Nanobody design against a DUF3887 domain-containing protein

The target was a DUF3887 domain-containing protein: RSRQENPMIRTQTLVISAAILSLAVTALPSRAAESARSVATCKARSGQMFDALVKKDYGKARAHFGTKMRKQFSVDRIRSVWNTLNKQAGAYKSRGLATAHAEKDFLLVSTPLKFVKGPVHAAVACDSKGRIIGLRLIPTGSAR

The starting nanobody, numbered sequentially along its chain, was: EVQLVESGGGLVQAGGSLRLSCVASGIISFGFTMAWYRQPPGNERDWVATIGPESTDYADSVKGRFTVSRDNAKNTLYLQMNSLEPEDTATYYCWDPYFKIWGQGTLVTVSS

Predicted structure:
């Protein structure tokens, strides 16, 4: 009589395992989610590089360079580039909002930089792991 | 302003070598994609080679003979051309796909 109320309803507790395992499998990131994380990483690292350059911490400015870029863009080289830019464009003032997107073979971050003599457009390229592999510094209005 | 200027063209005998240069001015540029094209006399402009941040690629007709490279410190793109053939005679242009600009070109003439 009290046996039939012991309804193996507890078996319902056993059902949980399969659903949880299925959910764990669906937790794998999609290509779109991985691309978005990589773009966000490149954007963050681009900003960190400029913050370090402003502080004249050239070691930190190179922290996220890919292997080829580290070899070709030494502390002395990046210091020279930054100093030259400040001589030509005047003192650095601020940076505006970065925009970022994926290109075919790299990630691109575009950042407007404000200097005393005028704006400079910065473009930072990253690989799929968010390592910085390219840099362009372009005085605005000189595109032709 | 951003400008691309090619140099290094000239007259060379078949089997010879030349190195072309493309200097970018008005910009500081490291690692961005650049390309070489060529325009044979009386023909359309043909792709030759591309250098990107992590890779290079070549037209089948030049593989093994031409090498694209760059010196980021000098803002200079190079095309090393070896084992030149009369069919390589063309005006060679560098191309910046980001700014969508061409250089003025440098003429290469390969004689038999």
């Amino acid at each position: 009589r009290s046996r039939q109320e012991n309804p193996m309803i507890r078996t319902q507790t056993l059902v949980i395992s399969a659903a949880i395992l299925s959910l764990a499998v669906t937790a794998l990131p999609s290509r779109a989610a991985e691309s978005a994380r990589s773009v966000a990483t490149c954007k963050a690292r681009s900003g960190q590089m400029f913050d370090a350059l402003v502080k004249k911490d050239y070691g930190k400015a190179r922290a996220h360079f890919g292997t080829k870029m580290r070899k070709q863009f030494s502390v002395d080289r990046i210091r020279s580039v930054w100093n030259t830019l400040n001589k030509q464009a005047g003192a650095y003032k601020s940076r505006g909002l970065a925009t970022a997107h994926a290109e075919k073979d790299f990630l691109l971050v575009s950042t407007p930089l404000k200097f005393v003599k005028g704006p400079v457009h910065a473009a930072v390229a990253c690989d799929s792991k968010g390592r910085i592999i390219g840099l362009r510094l372009i005085p605005t209005g000189s595109a032709r | 302003e951003v400008q691309l200027v090619e140099s290094g063209g000239g007259l060379v005998q078949a089997g010879g070598s030349l190195r072309l240069s493309c200097v970018a001015s008005g910009i500081i540029s490291f690692g961005f994609t650049m390309a070489w094209y060529r325009q044979p006399p009386g023909n359309e402009r043909d792709w030759v080679a591309t250098i990107g941040p992590e890779s290079t690629d070549y037209a089948d007709s030049v593989k093994g003979r031409f090498t694209v490279s760059r010196d980021n410190a000098k803002n200079t793109l190079y095309l090393q051309m070896n084992s030149l053939e009369p069919e390589d005679t063309a005006t060679y242009y560098c191309w910046d796909p980001y700014f969508k600009i061409w250089g003025q070109g440098t003429l290469v003439t390969v004689s038999s």

All structures and binding outcomes here were predicted by computer, not measured.

The first mutant swapped S to L at position 29 in the nanobody's CDR1, where serine hydrogen-bonded to target R136 and lay against it. The swap was predicted to weaken binding. No reliable pose emerged, perhaps because leucine offered the charged arginine no polar partner.

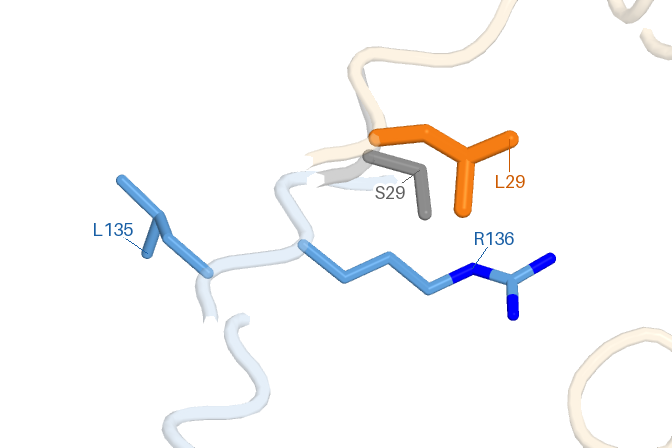
S to L at position 29 near target L135 and R136, with the old side chain gray, the new one orange and target residues blue. These views use one predicted model apiece and draw its polar contacts as dashes; the description keeps to bonds found in a majority of the models.

The next mutant combined S to D at position 29, F to Y at 30 and, in CDR3, Y to I at 98. On the target, S29 had bonded to R136, F30 had touched F73 and V81, and Y98 had hydrogen-bonded to H121. Predicted binding was essentially unchanged, and the starting design stayed. D29 formed a salt bridge with target R136 and Y30 hydrogen-bonded to target R77, while I98 only grazed R136. Gains and losses may have cancelled.

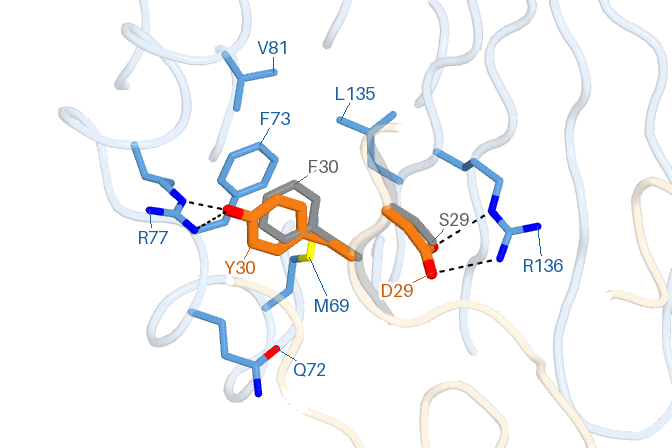
F to Y at position 30 and S to D at 29, with target F73, R77 and R136.

F to S at position 30 replaced the ring resting on target F73 and V81, at a residue whose backbone bonded to target L135. The predicted effect was strongly negative. The nanobody could not be placed with confidence, suggesting that this hydrophobic patch needed a large side chain over it.

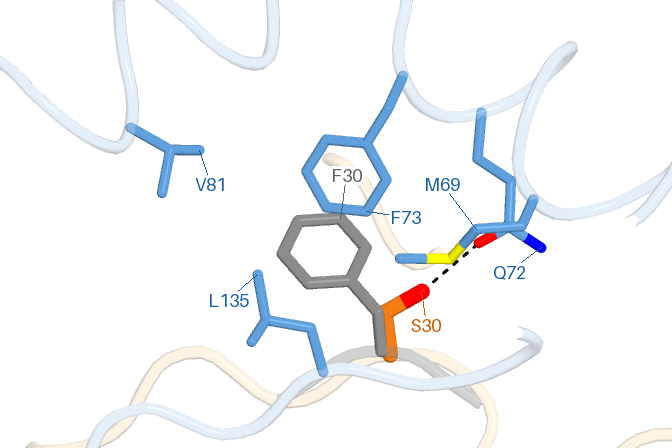
F to S at position 30, with target F73, V81 and L135.

Three CDR1 swaps came together: S to T at position 29, F to L at 30 and F to V at 32. Besides the contacts of S29 and F30, this involved those of F32 with target strand residues L108, A123, A125 and G134 through R136. The mutant was predicted to destabilize the complex. Its pose was uncertain; losing both rings plausibly left gaps, though no single swap could be blamed.

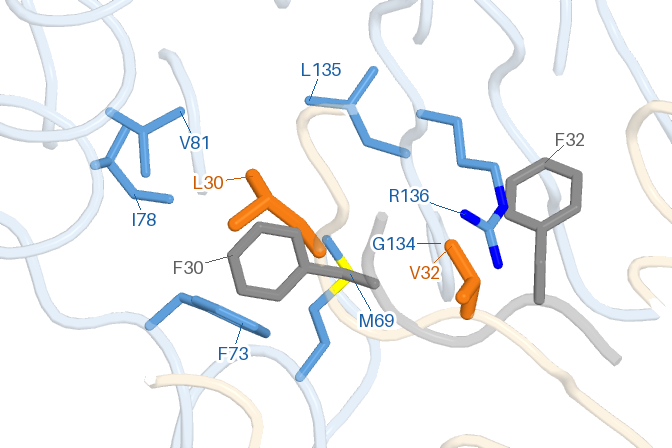
F to L at position 30 and F to V at 32, with target F73, V81 and R136.

Another mutant changed I to V at position 27, S to F at 29 and F to W at 32. All three original residues touched target R136, and I27 also met target I138. Binding was predicted to weaken. There was no dependable pose to inspect, but two enlarged side chains may have crowded the arginine.

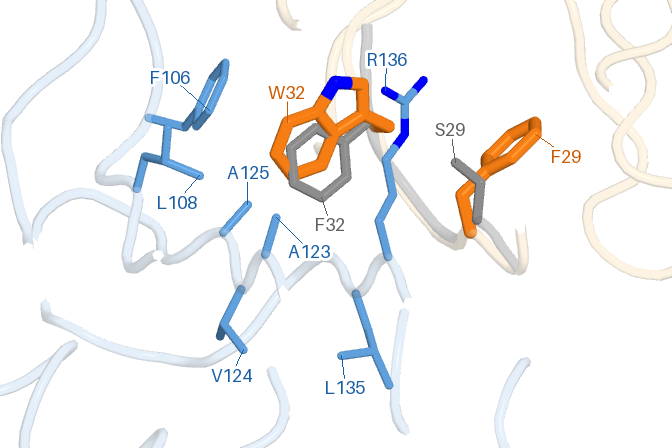
F to W at position 32 and S to F at 29, with target L108, A123 and R136.

E to P at position 54 in CDR2 was paired with I to M at 101 in CDR3. E54 sat near the similarly charged target D127, while I101 had no consistent partner. The predicted effect was negative. The model settled on no clear arrangement, and proline's backbone constraint may have outweighed any relief from repulsion.

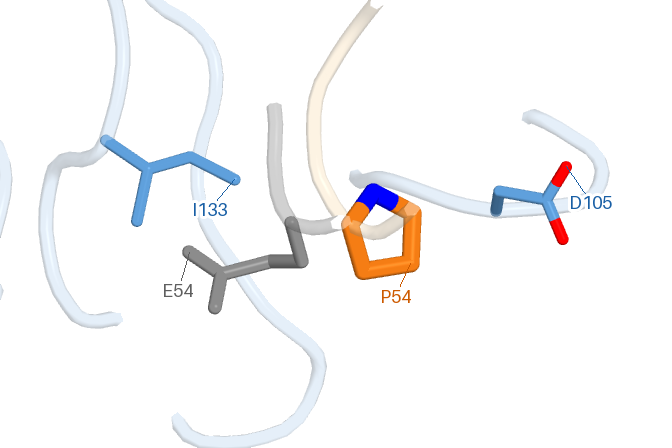
E to P at position 54, with target D105 and I133.

F to E at position 99 put an acid in place of a CDR3 ring that leaned on target R136 and I138. This was predicted to stabilize the complex, and the mutant became the best design so far. E99 still touched I138 and added a salt bridge and a backbone hydrogen bond with target R144, while nanobody Y98 settled against target H121 and A123. A negative charge probably suited this arginine-rich area.

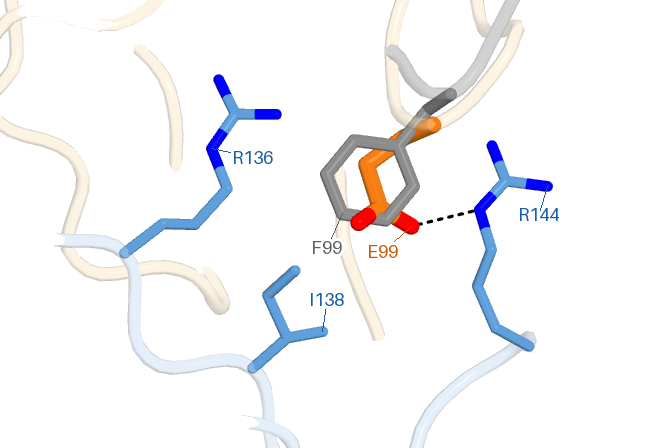
F to E at position 99, with target R136, I138 and R144.

On that background, I to T at position 27 altered the side chain lying against target R136 and I138. The swap was predicted to weaken binding. Threonine hydrogen-bonded to the backbone of target L137 but lost the packing, apparently a poor trade in this setting.

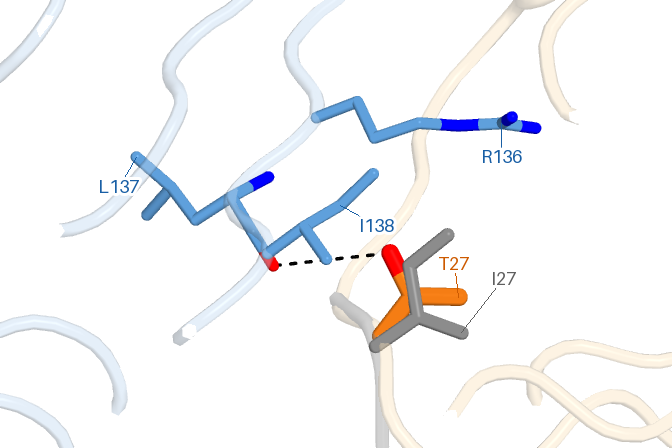
I to T at position 27, with target R136, L137 and I138.

E to D at position 99 shortened the acid that reached target I138 and R144, and I to N at 101 changed a residue without steady contacts. Together they were predicted to destabilize the complex. D99 paired with target R136 instead, and nanobody I27 lost its contact with that arginine. Aspartate may have been too short to do glutamate's job.

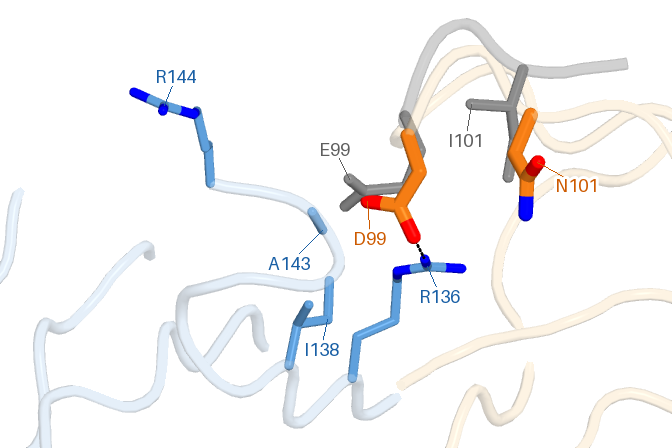
E to D at position 99 and I to N at 101, with target R136, I138 and R144.

The next mutant carried F to N at position 32, T to W at 33 and S to G at 55. F32 covered the target's strands, whereas T33 only brushed target F106 and R136, and S55 target D105. A large loss of binding was predicted. No trustworthy pose remained; removing the well-packed ring was a likely cause, though it was not isolated.

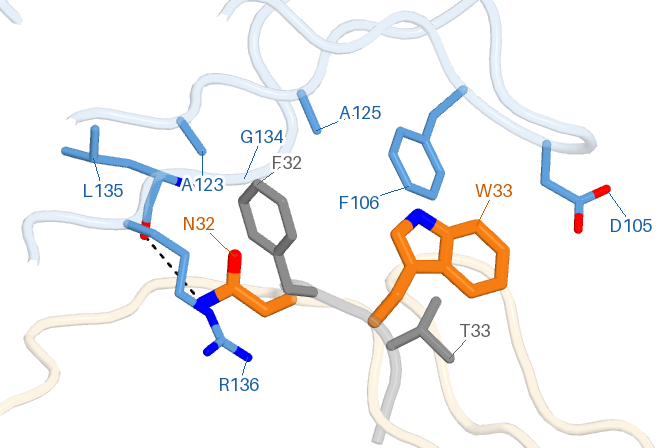
F to N at position 32 and T to W at 33, with target F106, A123 and R136.

I to F at position 28 came with G to R at 52. I28 touched target V81 and L137 and shared a backbone hydrogen bond with the latter, while G52 had no regular contact. The predicted effect was positive, and both swaps joined E99 in the best design so far. F28 kept those interactions and also reached target F73 and L135. R52 lay against target D105, despite the positive target K104 nearby, and nanobody S55 gained a hydrogen bond to D105. Fuller hydrophobic packing, closer CDR2 contact or both could have helped.

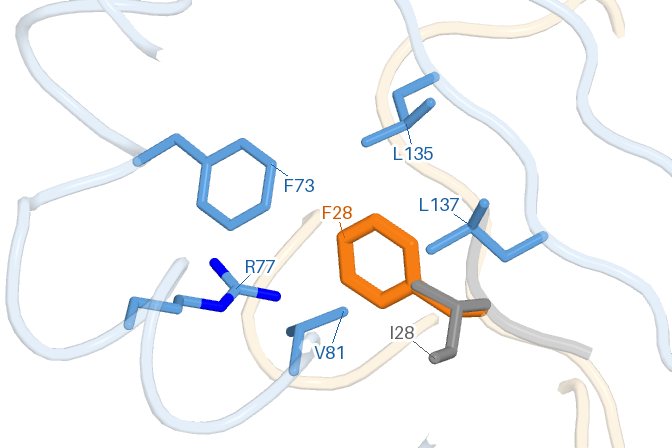
I to F at position 28, with target F73, V81, L135 and L137.

A reversal, F to I at position 28, was combined with G to H at 31 and P to D at 97. F28 had filled the patch around target V81, G31 had skimmed target I133, and P97 had no stable partner. The mutant was predicted to weaken binding. H31 hydrogen-bonded to target Q72, but I28 packed only against V81, and nanobody I27, F30 and F32 also lost contacts. CDR1 seemed to fit more loosely.

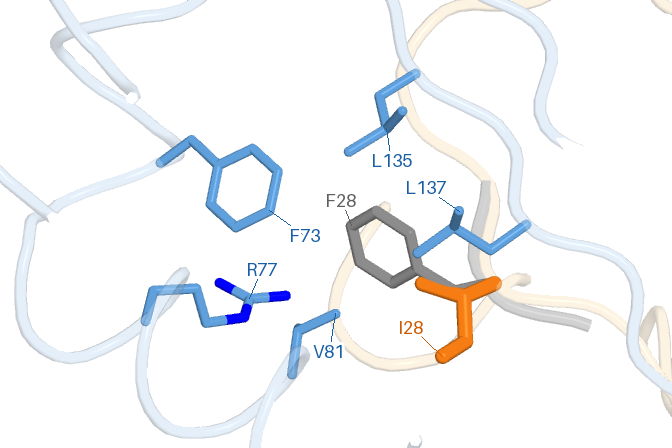
F to I at position 28, with target F73, V81, L135 and L137.

F to L at position 30 was then tried alone, with the ring now contacting target M69, Q72 and F73. It was predicted to destabilize the complex. Leucine kept the backbone bond to target L135 and still met M69 and F73, but missed Q72, suggesting that reach mattered as well as hydrophobicity.

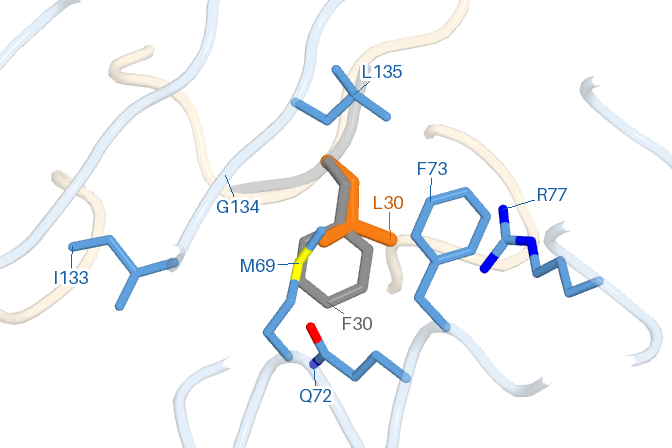
F to L at position 30, with target M69, Q72, F73 and L135.

F to Y at position 32 added a hydroxyl to the ring spanning target L108, A123 through A125 and G134 through R136. The swap was predicted to strengthen binding and was carried forward. Y32 gave up most of that packing but lay against R136 and hydrogen-bonded to it, while nanobody S29 lost its own bond there. Nanobody R52 gained contact with target F106. A ring that could also bond to the arginine may have been worth more than broad coverage.

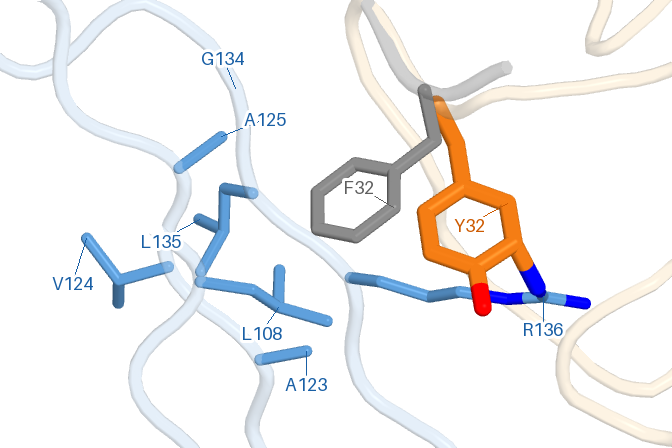
F to Y at position 32, with target L108, A123, A125 and R136.

In CDR2, P to L at position 53 accompanied S to T at 55 and D to S at 57. On the target, P53 had rested on F106 and I133, S55 had hydrogen-bonded to D105, and D57 had formed a salt bridge with K104. The predicted effect was severely negative. The nanobody shifted, L53 retained only I133, and T55 and S57 made no lasting contacts. The original residues probably helped to orient the nanobody as a group.

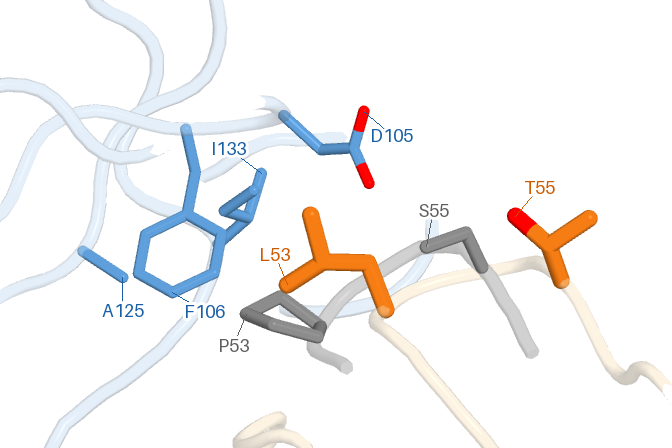
P to L at position 53 and S to T at 55, with target D105, F106 and I133.

A CDR1 mutant brought together I to T at position 27, S to D at 29 and G to N at 31. I27 lay against target R136 and I138, while S29 only lightly touched target L135 and R136, and G31 target I133. The combination was predicted to stabilize the complex and became the best design so far. T27 hydrogen-bonded to R136 and the backbone of target L137, D29 formed a salt bridge with R136, and N31 bonded to the backbone of I133. Nanobody V2 now covered I138, and nanobody Y98 bonded to target E103. Threonine had been unfavorable alone, so its value likely depended on its new neighbors.

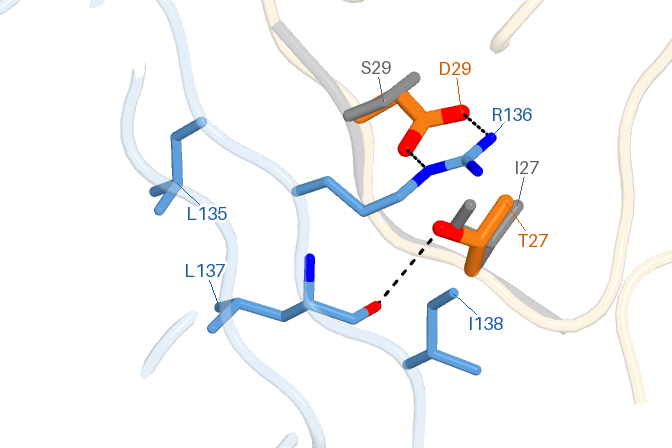
I to T at position 27 and S to D at 29, with target R136, L137 and I138.

F to P at position 28 was paired with S to K at 55. F28 had contacted target V81, T84, Q88 and L137, and S55 had bonded to target D105. Binding was predicted to weaken sharply. No convincing pose was found. Proline, lacking both the aromatic ring and a backbone NH, may have disrupted packing and the backbone pairing with L137, while lysine may have been repelled by target K104.

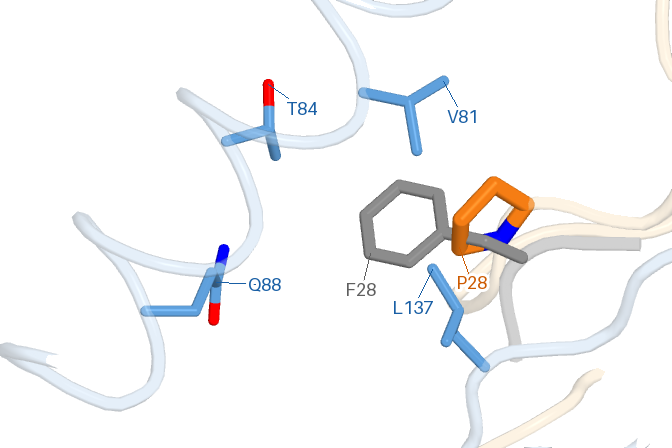
F to P at position 28, with target V81, T84, Q88 and L137.

D to T at position 29 and F to Y at 30 changed the acid paired with target R136 and the ring against target Q72, F73 and R77. The predicted effect was negative. T29 merely touched R136, while Y30 hydrogen-bonded to Q72 and met target M69, F73 and I133. Losing the salt bridge was a plausible cause, although neither swap was tested alone.

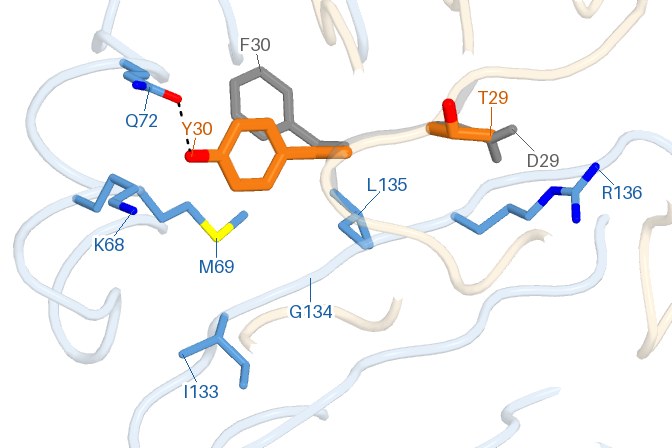
F to Y at position 30 and D to T at 29, with target M69, Q72, I133 and R136.

The best design overall carried T27, F28, D29, N31, Y32, R52 and E99. It had a confidently modelled interface and was predicted to bind far better than the starting nanobody: EVQLVESGGGLVQAGGSLRLSCVASGTFDFNYTMAWYRQPPGNERDWVATIRPESTDYADSVKGRFTVSRDNAKNTLYLQMNSLEPEDTATYYCWDPYEKIWGQGTLVTVSS

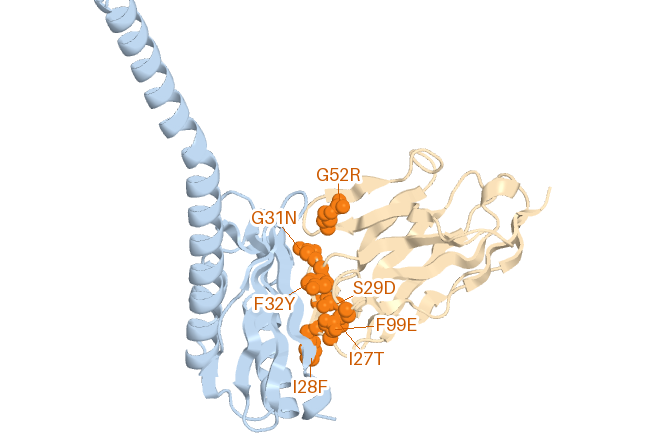
The final complex, with the target pale blue, the nanobody pale orange and side chains changed from the start as orange spheres.

Taken together, the predictions favored a CDR1 laid along the target strand from I133 to L137, held by backbone hydrogen bonds from nanobody positions 28 and 30. Phenylalanine suited both positions, covering target helix residues around F73 and V81. Target R136 was the center of the polar interface, engaged by nanobody T27, D29, Y32 and D96. Position 32 did best with tyrosine and position 99 with glutamate, although the salt bridge from E99 to target R144 was absent from the final model. T27, D29 and N31 were favored only as a set, and R52 arrived only alongside F28. In CDR2, the predictions supported keeping P53 against target F106 and I133, a small hydrogen-bonding residue at 55 for target D105, and an acid at 57 for target K104.

The predictions argued against smaller, nonaromatic residues at position 30 and bulky hydrophobic ones at 29. Mutants that removed the ring at 32, put proline at 28 or 54, shortened the acid at 99 or stripped the polar contacts from CDR2 also fared poorly, though each of those changes came with other swaps.